# Side-chain swaps in a minibinder against a bacterial mannose-6-phosphate isomerase domain protein

The target was a bacterial protein containing a mannose-6-phosphate isomerase type II C-terminal domain. Its binding site lay mostly on β-strands, where valines and leucines sat among aromatic, polar and charged residues.

Target sequence: MANRVERPWGWFENLGSGDGYQVKRLCIHAGQRISLQRHRHRLEHWVVVAGDGELECDGERIAAAPGTTLLVPCGAIHRASAGPSDLLIVEVQRGDLLSEDDIERLADDYQRAPQP

Starting 78-residue minibinder: SEEERRERELKKVLAFMRKILKKYPGNKELERWFEFIERMMRANPSFLKFFLHLAEMGKDKLFIEVSREIYKEMAYSA

This is the structural model for those sequences.
């Protein structure tokens, strides 16, 4: 039984986990974006499975479309932004600590990042 | 060459898939998911790189779960 976790930009749901891994599906609603963020204790593998938008990792920006992938190394500053349609991403997290407490937000459209 | 590298990488992922399939004989759903993933890897070098990283992690359950979710979202898209 998967339950969605609502966020200002959309939602995510946990699809499965194992030793050192967690699989999520993210939906970023049209026109929204997740916070600009990094994590110390995990890397992330992203596959765009539907929609359009832009992915960013350490300043490099790429167009998001179904089949686009991105490896987010530990500590890399990253963000996903939806275009005119909802952006759906399958995300594999790998690391020692797979906790939302490991998220460091650097910029956020919803005022969840620490002020400079 | 890049083509030789991609063939080696593809072979590695396909070998991992075959190893998994041996553990689940007769599972036609798993066969369908892996056939779709193979087609995507052949058509899209980025997709190959993604699944190569998963195969190198060596976790059967993870690989199966990701394949299923990608199949569900992409195999029936128009």
């Amino acid at each position: 039984m998967a339950n969605r976790v609502e966020r200002p930009w959309g939602w995510f749901e946990n699809l499965g986990s194992g030793d050192g891994y967690q699989v999520k599906r993210l939906c970023i609603h049209a026109g929204q974006r997740i916070s600009l963020q990094r994590h110390r204790h995990r890397l992330e593998h992203w596959v765009v499975v539907a929609g359009d938008g832009e992915l960013e990792c350490d300043g490099e920006r790429i167009a998001a479309a179904p089949g686009t992938t991105l490896l987010v190394p530990c500590g890399a500053i990253h963000r996903a932004s939806a275009g005119p349609s909802d952006l759906l991403i399958v995300e594999v997290q790998r690391g020692d600590l797979l906790s939302e407490d490991d998220i460091e937000r650097l910029a956020d459209d919803y005022q969840r990042a620490p002020q400079p | 060459s890049e083509e030789e590298r991609r063939e080696r990488e593809l072979k590695k992922v396909l070998a991992f898939m075959r190893k998994i399939l041996k553990k689940y004989p007769g599972n036609k759903e798993l066969e369908r998911w892996f056939e779709f993933i193979e087609r995507m890897m052949r058509a899209n070098p980025s997709f190959l790189k993604f699944f190569l990283h998963l195969a190198e992690m060596g976790k059967d359950k993870l690989f199966i779960e990701v394949s299923r979710e990608i199949y569900k979202e992409m195999a029936y898209s128009a």

The binder met this surface with helices 3 and 4 and their adjoining loops. Each mutant was compared with the parent, meaning the best design up to that point. All structures and effects on binding were computed, and none was tested experimentally.

## 1. F50L+L54K+M57E

Together, F50L+L54K+M57E in helix 3 caused a large predicted loss. In the parent, F50 lay against target H45, W46, V47 and T69, L54 grazed target V92, and M57 rested on target R94. The mutant could not be placed reliably on the target, so its contacts were unknown. Removing an aromatic ring or bringing charges onto a mostly nonpolar face could each have contributed.

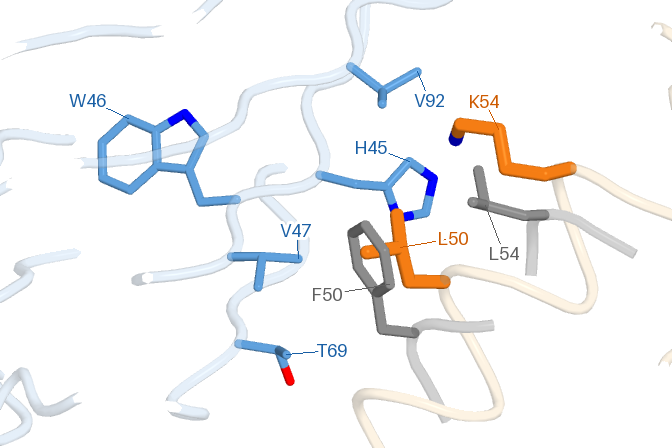
F50L and L54K near target H45, W46, V47, T69 and V92, with old side chains gray, new ones orange and target residues blue. The close-ups each come from a single predicted structure, whose polar contacts are dashed; the text follows the consensus of the predictions, so the two can differ.

## 2. L62V+R68I+E73Q

The helix 4 swaps L62V+R68I+E73Q gave a predicted loss. The shorter V62 still reached target Y21 but no longer V92, and I68 made no lasting contact where R68 had brushed target L15. Q73 stayed against target V49 but lacked the salt bridge to target R25. Reduced packing and the missing charge pair were both plausible causes.

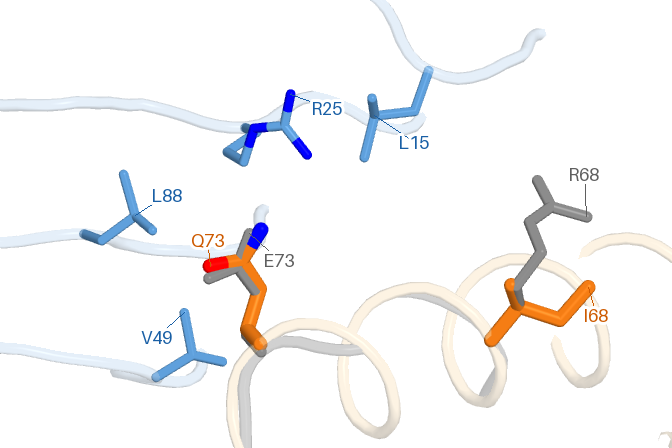
E73Q and R68I with target L15, R25, V49 and L88.

## 3. L54M+M57K+E73R

A predicted loss followed L54M+M57K+E73R. M54 settled against target V92, and binder H53 gained hydrogen bonds to target H45 and R94. However, K57 put a positive charge beside target R94, and R73 replaced the salt bridge to target R25 with a like-charge pairing. Repulsion may have outweighed the added contacts, although no swap was isolated.

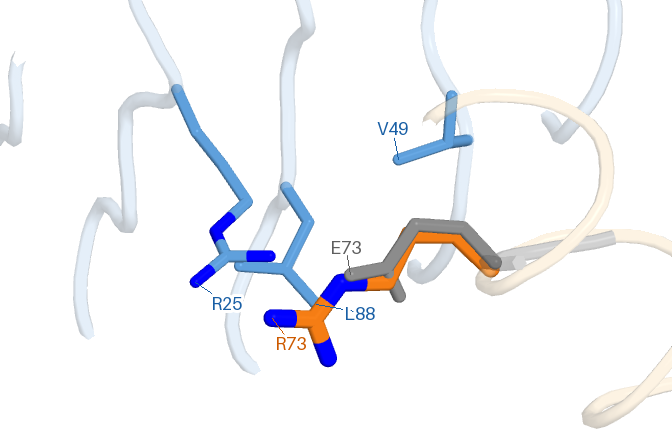
E73R with target R25, V49 and L88.

## 4. L54V

L54V in helix 3 produced a predicted gain and was carried forward. The leucine had only skimmed target V92, and the smaller valine had no persistent target contact, so the contacts did not explain the improvement.

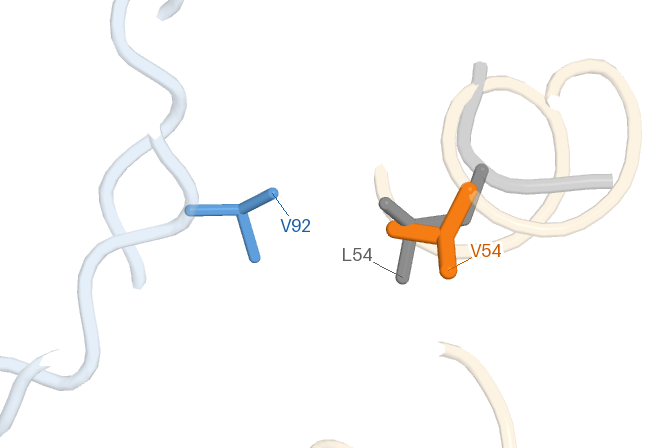
L54V with target V92.

## 5. F50Y

With F50Y came a large predicted loss. The ring remained against target H45, W46, V47 and T69 but no longer met V92. Binder N44 and S46 also lost their hydrogen bonds to the backbone of target G67 and T69, respectively. Tyrosine differs only by a hydroxyl, which suggested that this spot had little room for an added polar group.

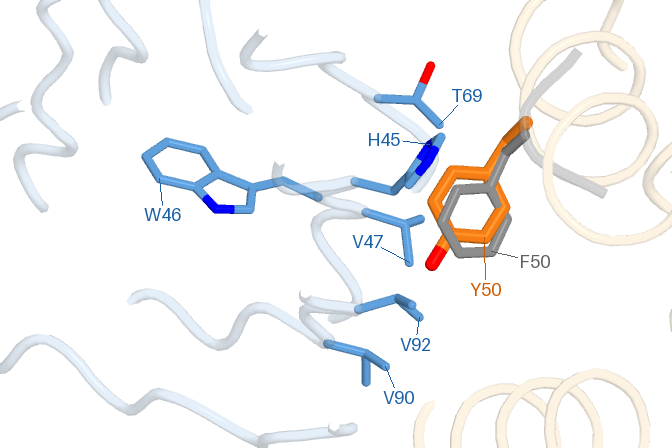
F50Y among target H45, W46, V47, T69, V90 and V92.

## 6. K59F

K59F, in the loop between helices 3 and 4, led to a predicted loss. Both side chains leaned on target Y21, so the ring found no new partner, while binder F47 lost contact with target G67. A rigid, nonpolar group may have suited this loop less well than a flexible, charged one.

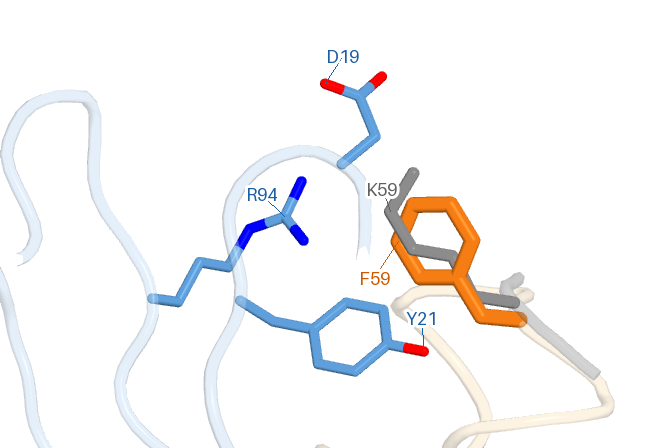
K59F near target D19, Y21 and R94.

## 7. E65I

E65I in helix 4 brought a predicted gain and joined L54V in the parent. The glutamate had made only glancing contact with target G16, S17, Y21 and V23, whereas isoleucine packed against L15, G16 and V23. Covering this nonpolar patch with an aliphatic side chain probably helped. Elsewhere, binder K59 formed a salt bridge with target D19, and binder K72 came near the like charge of target R25.

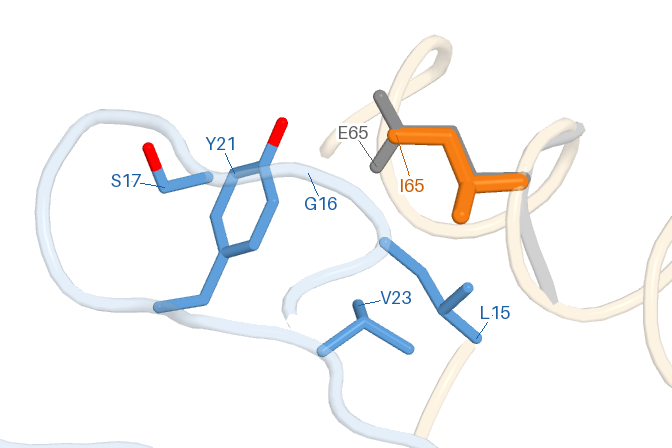
E65I with target L15, G16, S17, Y21 and V23.

## 8. H53Q

H53Q in helix 3 left predicted binding essentially unchanged and was not kept. Glutamine preserved the packing against target H45 and added a hydrogen bond to it, while binder S46 lost its bond to the backbone of target T69. Either polar side chain appeared acceptable here.

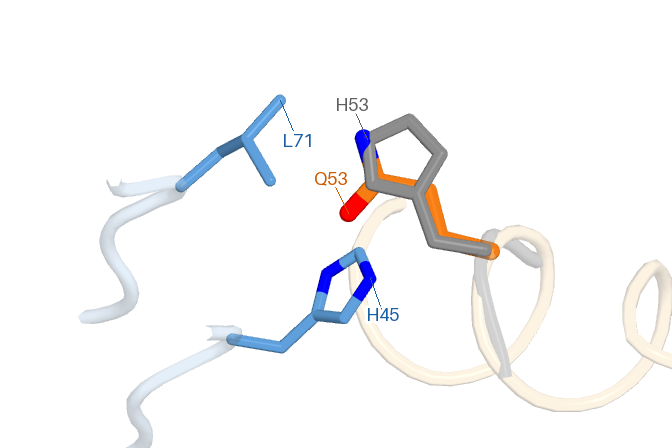
H53Q near target H45 and L71.

## 9. E73Y

E73Y made no appreciable predicted difference, and the parent retained glutamate. Tyrosine exchanged the salt bridge with target R25 for a hydrogen bond and lay against target R25 and L88 as well as V49. Binder I65 lost contact with target G16. The broader packing may have compensated for the missing charge pair.

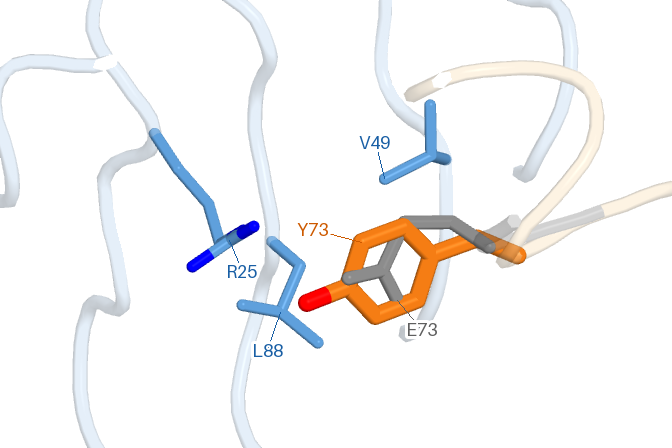
E73Y with target R25, V49 and L88.

## 10. E29K

The helix 2 swap E29K was predicted to be neutral and was not adopted. Neither residue engaged the target consistently, which probably explained why the charge reversal mattered so little.

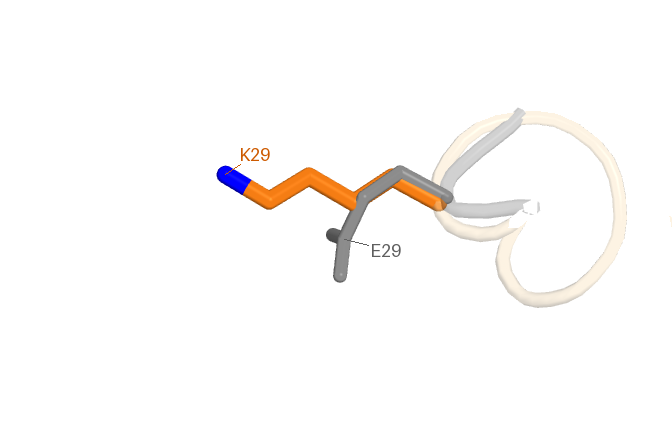
E29K, with no target residue close enough to be drawn.

## 11. K59E

Predicted binding held about level with K59E, and the parent stayed as it was. Glutamate kept the contact with target Y21 but gave up the salt bridge to target D19. Also lost were the bond from binder S46 to the target T69 backbone and the contact of binder I65 with target G16. Taken with K59F, this suggested that polarity at position 59 mattered more than the sign of the charge.

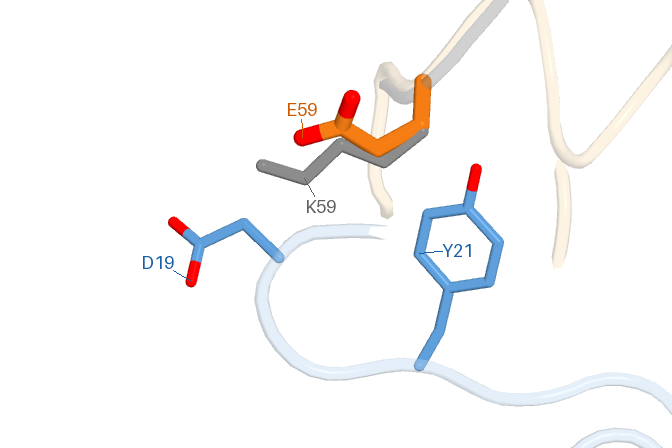
K59E beside target D19 and Y21.

## 12. L62F

L62F resulted in a predicted loss. Phenylalanine reached target V23 in addition to Y21 and V92, and binder I70 picked up target V90. In helix 3, however, F50 parted from target W46, and S46 lost its backbone-mediated hydrogen bonds with target T69. The bulkier ring may have shifted the seating of the helices, so that extra local contact came at a wider cost.

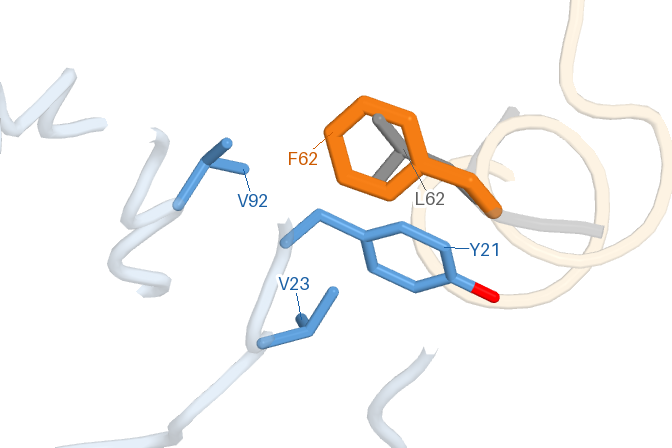
L62F with target Y21, V23 and V92.

## 13. S46K+V54L+E73Y

The combination S46K+V54L+E73Y yielded a predicted gain and became the parent. K46, in helix 3, only brushed target T69, to which serine had been hydrogen-bonded, and the restored L54 had no stable target contact. Y73 again replaced the salt bridge with a hydrogen bond to target R25 and packed against R25, V49 and L88. Binder E69 gained contact with target V90, while binder N44, F47 and I65 lost their links to target G67, V47 and G16, respectively.

No single swap could be credited, and the contacts did not clearly account for the gain. E73Y alone had been neutral and V54L reversed an earlier improvement, so the swaps may have depended on one another.

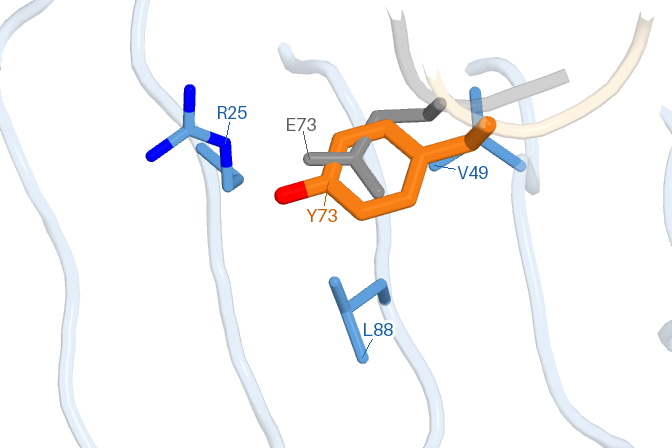
E73Y beside target R25, V49 and L88.

## 14. E29K

On the new parent, E29K gave neither a predicted gain nor a loss and was left out. As before, neither glutamate nor lysine had a regular partner on the target.

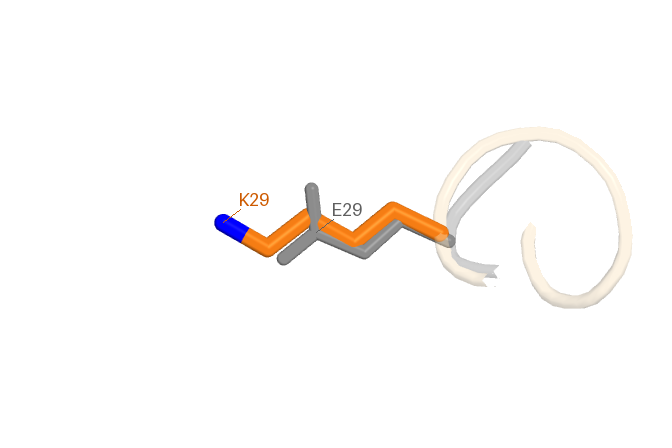
E29K, with no target residue near enough to show.

## 15. I65F

I65F incurred a predicted loss. Isoleucine had covered target L15 and V23, whereas phenylalanine rested only on G16, and binder K61 lost its hydrogen bond to the backbone of target S17. Across glutamate, isoleucine and phenylalanine, this position seemed to call for a side chain that was compact as well as nonpolar.

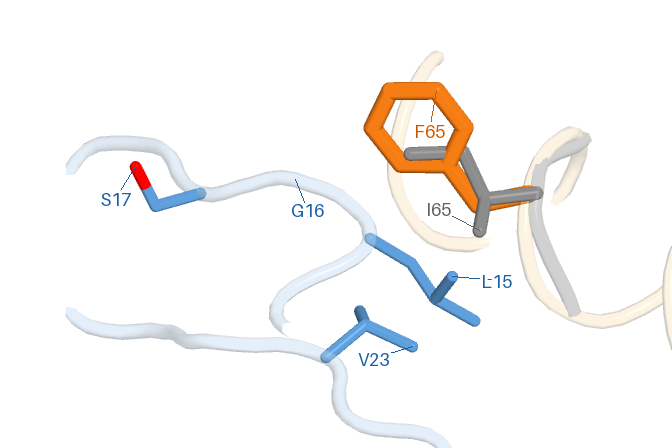
I65F with target L15, G16, S17 and V23.

## 16. E7R

E7R in helix 1 had little effect on predicted binding and was not retained. Neither side chain held a contact with the target, consistent with a position outside the interface.

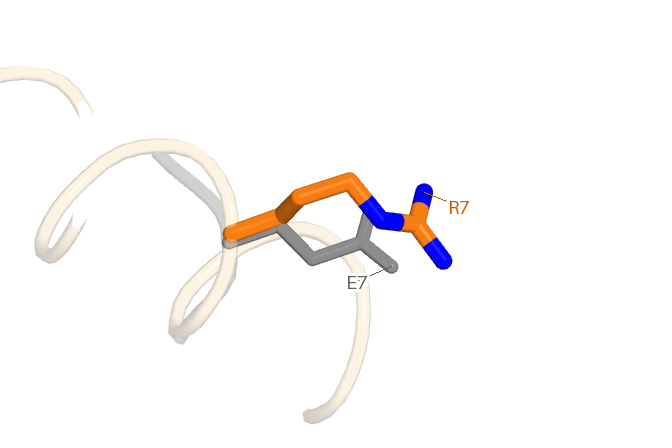
E7R, with no target residue close enough to appear.

## Final design

The best design was mutant 13, which showed a large predicted gain over the start and had a confidently modeled interface. It carried S46K+E65I+E73Y, position 54 having returned to leucine.

Final sequence: SEEERRERELKKVLAFMRKILKKYPGNKELERWFEFIERMMRANPKFLKFFLHLAEMGKDKLFIIVSREIYKYMAYSA

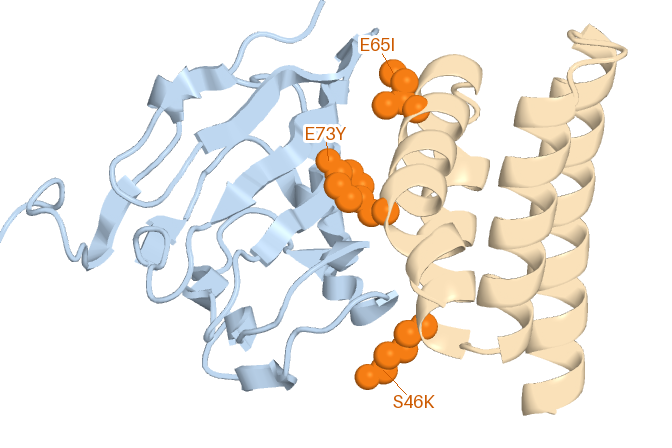
The final complex, with the target pale blue, the binder pale orange and side chains that differ from the start as orange spheres.

## What the predictions favored

The predictions favored nonpolar side chains of well-matched size across the target's strands. The clearest preferences were phenylalanine at binder position 50, against target H45, W46, V47 and T69; leucine at 62, against target Y21 and V92; and isoleucine at 65, against target L15 and V23. Binder V66, I70 and M74 extended this face over target V90, V47 and V49 but were never varied. Binder M57, against target R94, was changed only in combinations.

Polar positions allowed more choice. Target R25 formed a salt bridge with binder E69 and accepted either glutamate or tyrosine at binder position 73. Histidine or glutamine served at 53, and lysine or glutamate at 59. The hydrogen bonds of binder N44 and S46 were dispensable in the final combination, and charge reversals at 7 and 29 made no evident difference.

The models argued most strongly against a hydroxyl on the ring at binder position 50, and they also disfavored phenylalanine at 59, 62 or 65. On the weaker evidence of combined swaps, they discouraged shortening L62, placing a charge at 54, or setting positive charges opposite target R25 and R94.